# Fitting a nanobody to a basic patch on RPR2

A surface rich in lysine and arginine poses an awkward chemical choice. A binder can meet the charged tips with carboxylates, at the cost of stripping water from both partners, or lay nonpolar groups along the hydrocarbon stems. This site on RPR2 from Hepatospora eriocheir mixed such basic residues with leucines, isoleucines and tyrosines, spread over helices, loops and strands.

Target sequence: MKKNNISVLEQINYLYKLAIKFPENKSFIKKIVNLTNHNQIKLGKLKRTICFKCNKVLILNKNLLMNYIKKESGFGLSRKCTECQSEKFYVFRNKK

Starting nanobody (VHH): QVQLVETGGGLVQPGGSLRLSCTASGFTLEFFDMTWYRQAPGKQRELVAVIKSDDGSTNYTDSVRGRFTISRDNTKNMVYLQMNSLKPEDTAVYYCNVDFMDSWGQGTQVTVSS

The two are predicted to dock like this:
Amino acid sequence: MKKNNISVLEQINYLYKLAIKFPENKSFIKKIVNLTNHNQIKLGKLKRTICFKCNKVLILNKNLLMNYIKKESGFGLSRKCTECQSEKFYVFRNKK
Amino acid sequence: QVQLVETGGGLVQPGGSLRLSCTASGFTLEFFDMTWYRQAPGKQRELVAVIKSDDGSTNYTDSVRGRFTISRDNTKNMVYLQMNSLKPEDTAVYYCNVDFMDSWGQGTQVTVSS
């Protein structure tokens, strides 16, 4: 099972590059989701780059709005998908 | 359409400073590790600096550590390279890059000469 994950990860990376190049085509993200579910793979960093309700890569000023926001939890970045209106807030780590 | 455009190069004396800018379009810069490379005449392209997408941590090649600072503005989709204490050996064309991009931009020329 785990030996096959390298080939599946390569397929996921290829599909992700296609989703960037053809952002209106939902099939590439849908295929990634199917591959991750079937092979029990975690997407890690790629998760925050995808709107799973819309099955699209989030592209700034196309389907993604971002704003710097200061909250009680700290300074951070708000990300909003303009198609489904979902929004997430990410706090920047403090440096010294 | 994915594009990276480098600006801010120029002619500067040793000890001077320059700030390079890289404008990204067609993808969300924040989501990817961004790198600066440089290529001096007759040499291979070399990595200069990286800023990581996950926590914003930075790393540098030894020859520029302490002199150059990579940073980004994710709401403007831009990455920067602040270059201080410039030396003649920093003379090169500078490129920004992201790993899924198949080609290089035009780059921006930095020339350090007295």

Numbering runs sequentially along each chain, without an antibody scheme. All structures and changes in binding were computed, and none was measured. Each mutant was built on the template, meaning the best design up to that point, and compared with it.

## D54→F

The binder's D54, in CDR2, lay against the target's helical K45 and formed a salt bridge with it. Under D54→F, the interface was predicted to become weaker. The mutant could not be placed reliably on the target. Phenylalanine cannot form that ion pair, and in this background it apparently offered too little in exchange.

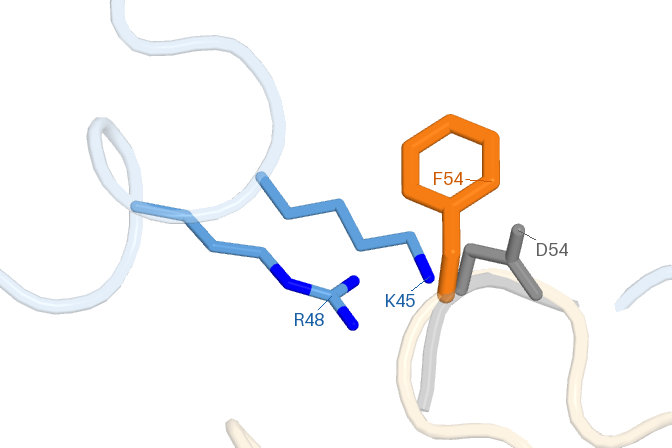
D54→F laid onto the template's pose near K45 and R48, with the old side chain gray, the new one orange and target residues blue. Dashes in these pictures mark polar contacts in a single prediction; only those that persist from model to model count as bonds in the text.

## F27→Y and D55→I

F27 in CDR1 only grazed the target's I20 and I59, while D55 in CDR2 had no lasting partner. Adding F27→Y and D55→I was expected to loosen binding. No dependable binding geometry emerged, and the old contacts were too sparse to explain why or to implicate either mutation.

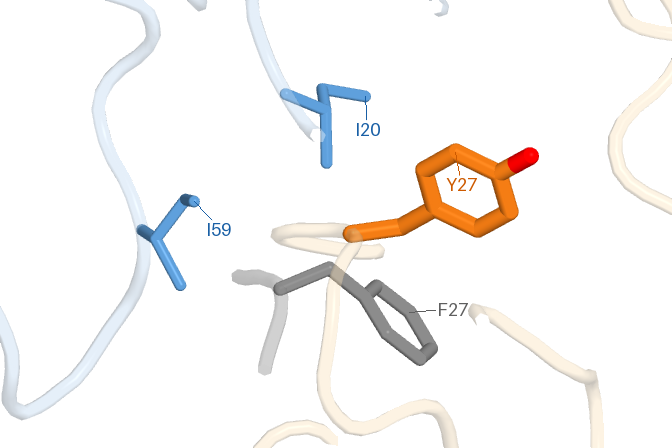
F27→Y beside the target's I20 and I59.

## F31→Y and D54→G

F31 in CDR1 nestled among the target's R48, T49, L58, L64 and R79, and D54 paired with K45. Incorporating F31→Y and D54→G reduced predicted affinity. The arrangement of the complex became uncertain. A hydroxyl among leucines could have been costly, as could the missing salt bridge, but the two effects were not separated.

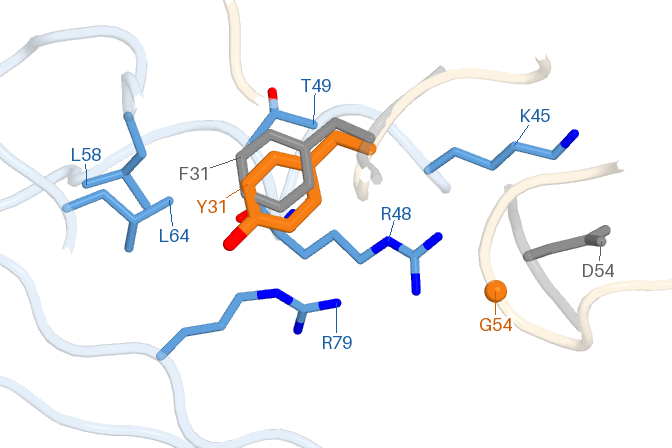
F31→Y and D54→G laid onto the template's pose, with target residues K45, R48, T49, L58, L64 and R79.

## F27→Y and F100→I

F27 sat at the fringe of the site, whereas F100 in CDR3 rested on the target's helical K17 and I20. Under F27→Y and F100→I, the modelled interface weakened. The binder's position was left unresolved. Isoleucine may have covered the helix less well than a flat ring, although Y27 could equally have been responsible.

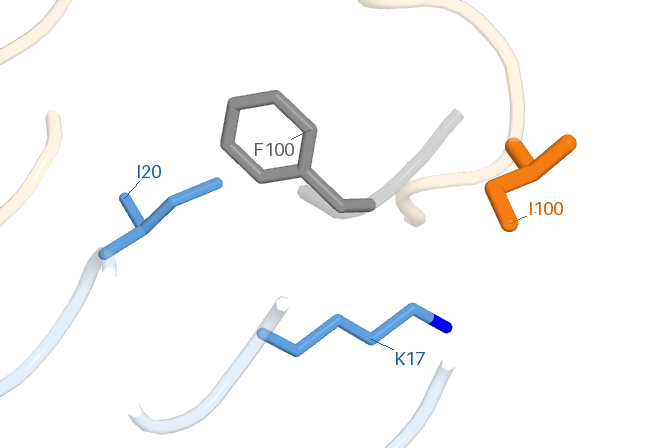
F100→I laid onto the template's pose beside the target's K17 and I20.

## F27→M and T28→M

Next to F27 and its light contacts, T28 hydrogen-bonded to the backbone of the target's loop residues L58 and L60 and leaned on L64. Adding F27→M and T28→M made predicted binding weaker. No trustworthy complex resulted. Methionine has no hydroxyl to offer that backbone, a plausible cost, though the ring at 27 disappeared at the same time.

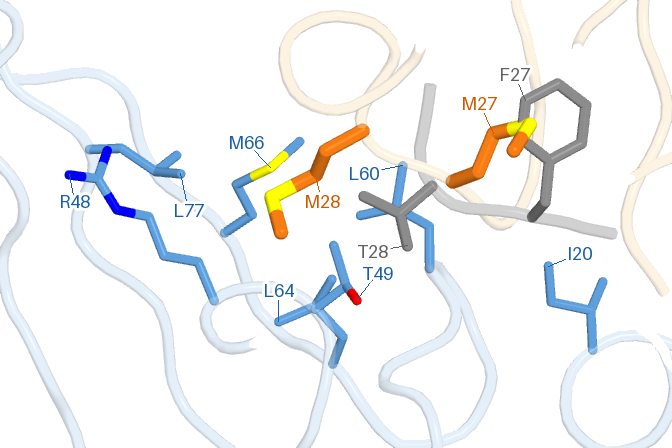
T28→M and F27→M, with target residues including I20, L60, L64 and M66.

## F32→Y

F32 in CDR1 pressed against the target's Y16 and I20. Incorporating F32→Y lowered the computed affinity. The mutant's orientation on the target was unclear. Since only a hydroxyl had been added, this nonpolar patch may have lacked either the room or a hydrogen-bonding partner for it.

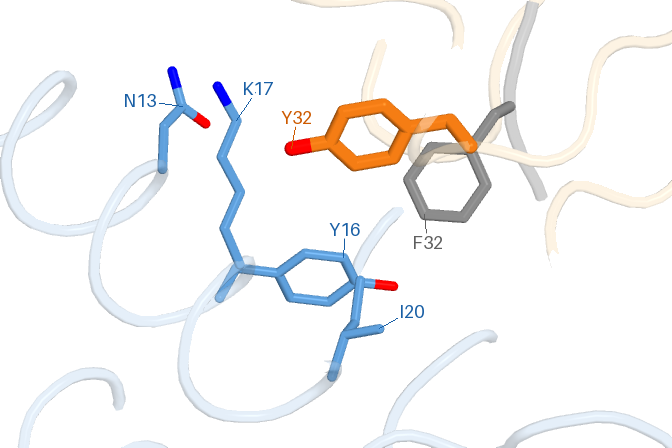
F32→Y near the target's N13, Y16, K17 and I20.

## D54→Y

The template still had D54 paired with the target's K45. Under D54→Y, the interface was expected to be weaker. The resulting geometry was too uncertain to interpret. As with phenylalanine, a ring introduced by itself did not seem to repay the loss of the charge.

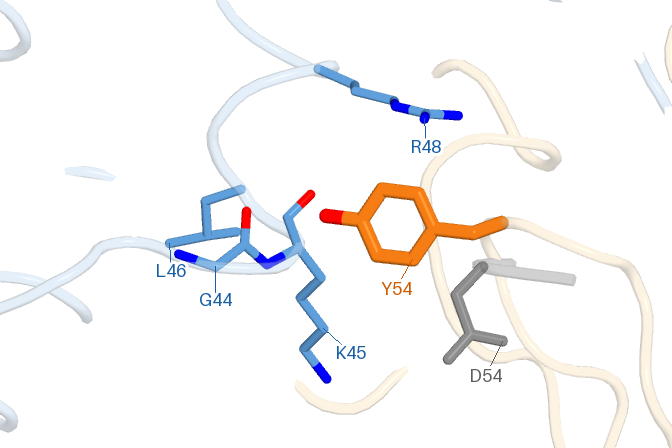
D54→Y near the target's G44, K45, L46 and R48.

## K52→R

K52 in CDR2 sat close to the target's K45, one positive charge beside another. Adding K52→R loosened binding in the model. No clear binding mode was found. Arginine preserved the charge and added bulk, so it offered no obvious relief.

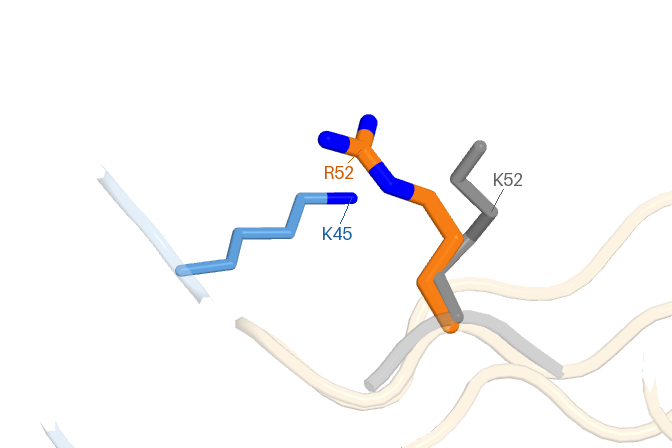
K52→R laid onto the template's pose near the target's K45.

## D54→F and D99→E

D54 held its salt bridge to the target's K45, and D99 in CDR3 made no persistent contact with RPR2. Incorporating D54→F and D99→E greatly boosted predicted affinity, and this mutant became the template.

F54 spread across the target's K45, R48 and T49, presumably using the hydrocarbon portions of those side chains. The binder's F31 also reached the target's M66, while its S53 gave up a backbone hydrogen bond to R48. E99 stayed out of steady contact, yet D54→F alone had been unfavorable, so the glutamate evidently mattered. It may have influenced the shape of CDR3, but the contacts did not explain its role.

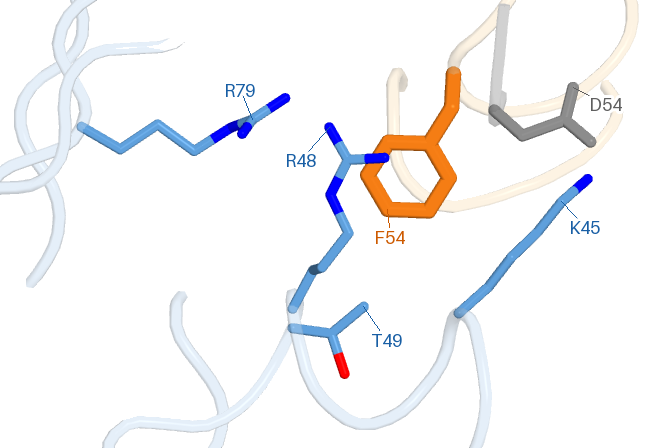
D54→F beside the target's K45, R48, T49 and R79.

## F54→D

F54 now covered the target's K45, R48 and T49. Under F54→D, with E99 retained, the predicted interface became far weaker. The restored aspartate merely brushed K45 and R48, and the binder's F31 lost the target's M66. E99 alone therefore could not account for the earlier gain, which appeared to need both mutations.

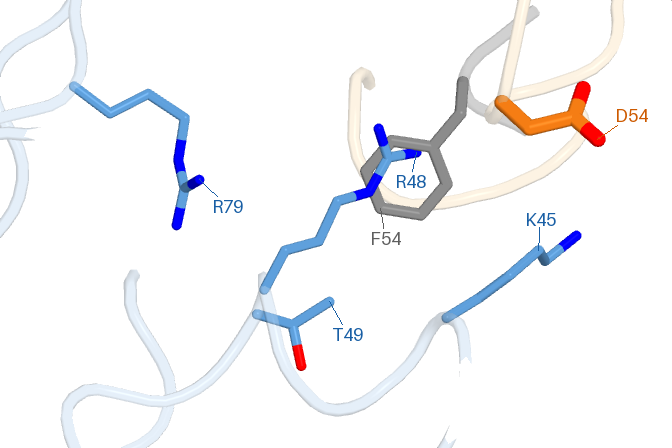
F54→D beside the target's K45, R48, T49 and R79.

## K52→R with F54 and E99

In this template, K52 no longer had a regular partner on RPR2. Adding K52→R was predicted to make binding much weaker. Again the complex was poorly defined. Direct contacts could not explain this, though arginine's poor showing in both backgrounds suggested a constraint within the binder.

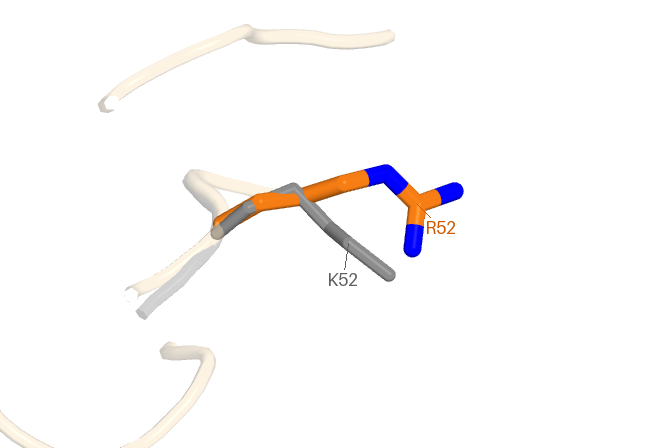
K52→R laid onto the template's pose, with no target residue close enough to draw.

## F31→L and F32→Y

F31 touched the target's T49, L58, L64, M66 and R79, and F32 lay on Y16 and I20. Incorporating F31→L and F32→Y sharply reduced the modelled affinity. The binder found no convincing placement. Leucine may have underfilled the space at 31, but F32→Y had already been unfavorable alone and could have caused the drop.

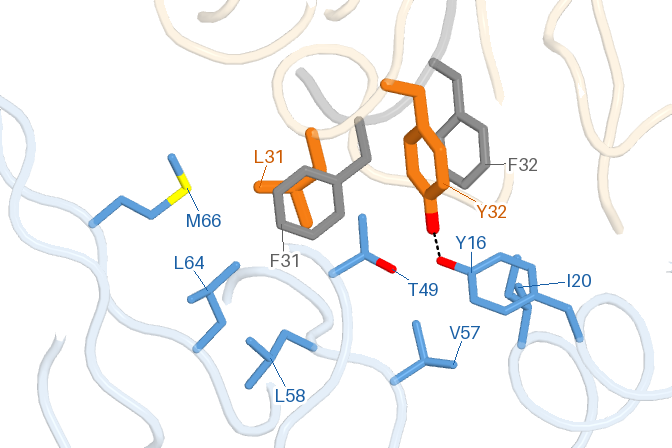
F31→L and F32→Y, with target residues including Y16, I20, T49, L58, L64 and M66.

## F54→K

F54 lay over the target's K45, R48 and T49. Under F54→K, the computed interface was much weaker. No reliable structure of the complex emerged. Lysine removed the ring and brought a positive charge to an already basic patch, and both probably hurt.

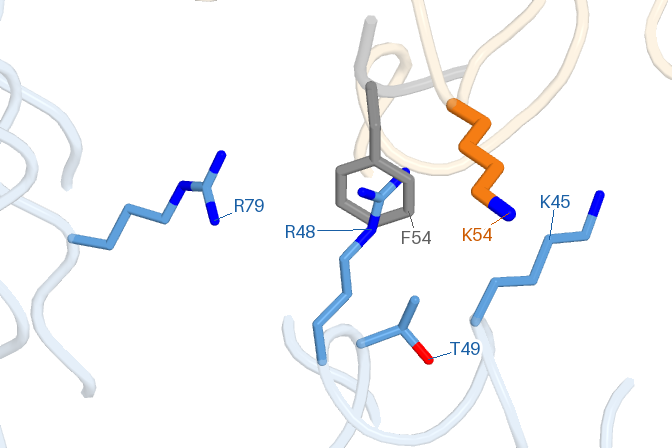
F54→K near the target's K45, R48, T49 and R79.

## F27→V

F27 still only skimmed the target's I20 and I59. Adding F27→V was expected to weaken binding greatly. The docking geometry became doubtful, which such faint contacts could hardly explain. The ring may have supported CDR1 from within, an idea consistent with the earlier double mutants carrying Y27 or M27.

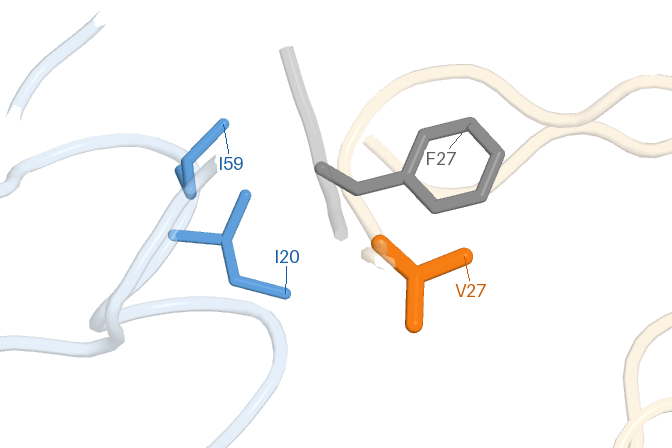
F27→V near the target's I20 and I59.

## M101→L

M101 in CDR3 had no consistent contact with the target. Incorporating M101→L raised predicted affinity by a large margin, and the mutation was carried into the template alongside F54 and E99.

L101 settled against the target's I20. The binder's F100 left I20, kept K17, gained N13 and Y16, and formed a backbone hydrogen bond to K17. The branched, less flexible leucine seemed to suit the isoleucine surface, letting its neighbor cover more of the helix.

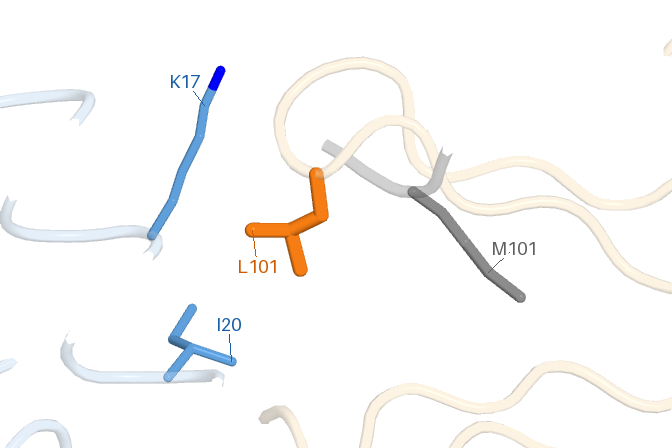
M101→L beside the target's K17 and I20.

## E30→G and F100→Y

E30 in CDR1 touched the target's M66 and formed a salt bridge with R79, while F100 lay along N13, Y16 and K17. Under E30→G and F100→Y, the interface was predicted to become far weaker.

G30 made no lasting contact, and Y100 met the target's L46 instead, suggesting a shifted binder. Its T28, F31 and F32 lost contacts with the target's L60, M66 and I20, respectively. Its F54 and framework N74 picked up the target's L77, and N74 made a backbone hydrogen bond to Y68, evidently without compensating. Either mutation could have driven the shift.

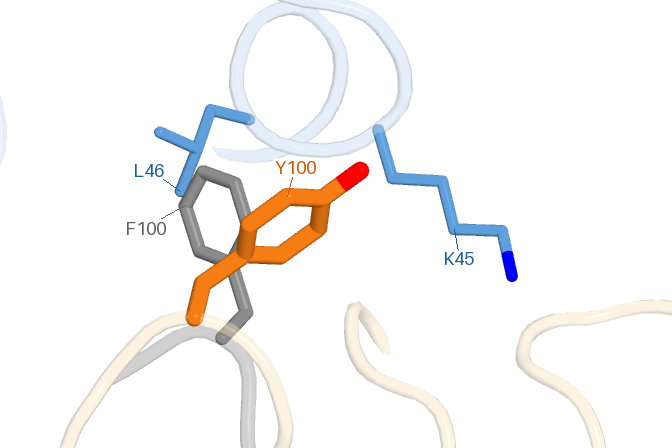
F100→Y near the target's K45 and L46, with the old binder laid onto the new pose.

## S53→G

S53 in CDR2 hydrogen-bonded to the target's K45. Adding S53→G made the modelled binding much looser. Glycine scarcely reached K45, and the binder's F32 lost the target's I20. Removing the hydroxyl probably cost a polar anchor, and a more flexible CDR2 may have contributed.

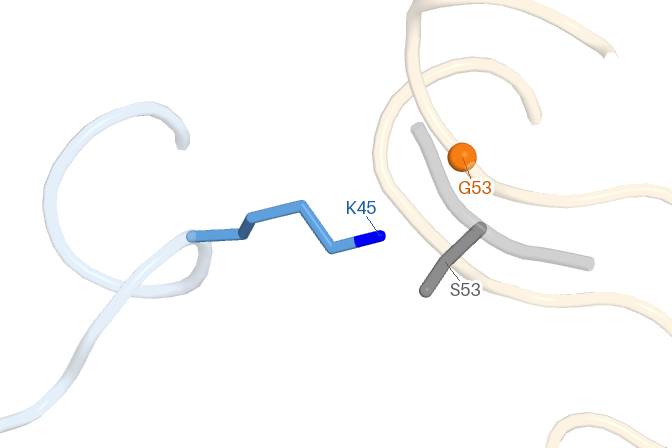
S53→G beside the target's K45.

## F54→M

F54 by now contacted the target's K45, R48, T49 and R79. Incorporating F54→M reduced the expected affinity. Methionine retained only R48, suggesting that a slender nonpolar chain could not span this patch as a broad ring did.

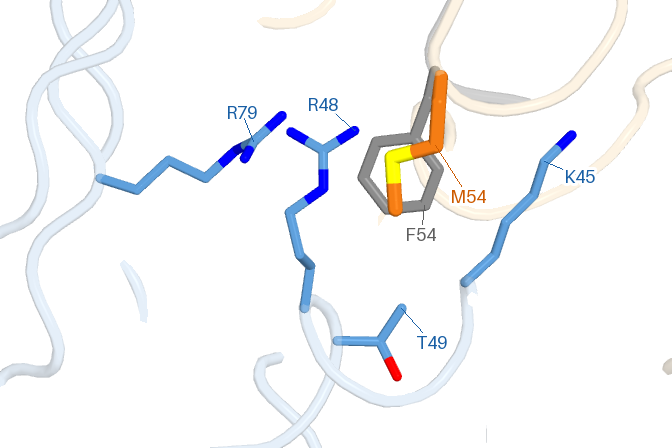
F54→M beside the target's K45, R48, T49 and R79.

## The resulting design

The best design combined D54→F, D99→E and M101→L. It was predicted to bind far better than the starting nanobody, with a confidently modelled interface.

Final sequence: QVQLVETGGGLVQPGGSLRLSCTASGFTLEFFDMTWYRQAPGKQRELVAVIKSFDGSTNYTDSVRGRFTISRDNTKNMVYLQMNSLKPEDTAVYYCNVEFLDSWGQGTQVTVSS

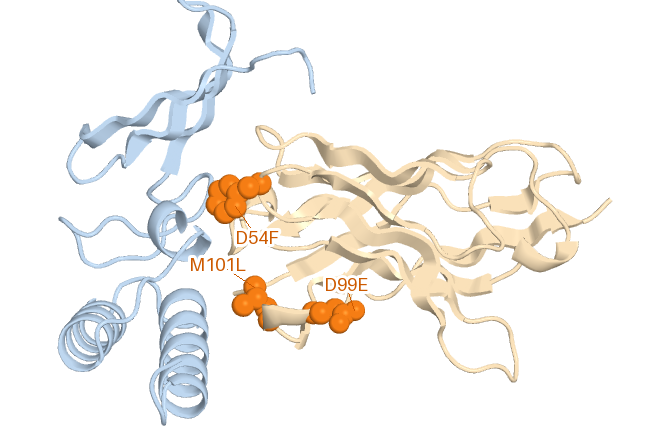
The whole final complex, with the target pale blue, the binder pale orange and the side chains that differ from the start as orange spheres.

## What this target wants from a binder

The predictions favored broad nonpolar contact, even over basic residues. That meant phenylalanine at binder position 54 across the target's K45, R48, T49 and R79, provided E99 accompanied it. The binder's F31 filled the region around the target's L58, L64 and M66, while its F32, F100 and L101 together covered the helical face from N13 to I20.

Polar anchors completed the modelled interface, with the binder's S53 meeting the target's K45, T28 meeting the backbone of L58 and L60, and E30 meeting R79. Only S53 was tested alone. The binder's framework T75 and N77 added contacts with the target's M66, Y68 and L60.

Within the binder, the predictions argued against tyrosine at 32, glycine at 53, and replacing F54 with a charged residue or methionine. They also favored leaving F27 and K52 in place, although neither made much direct contact with RPR2.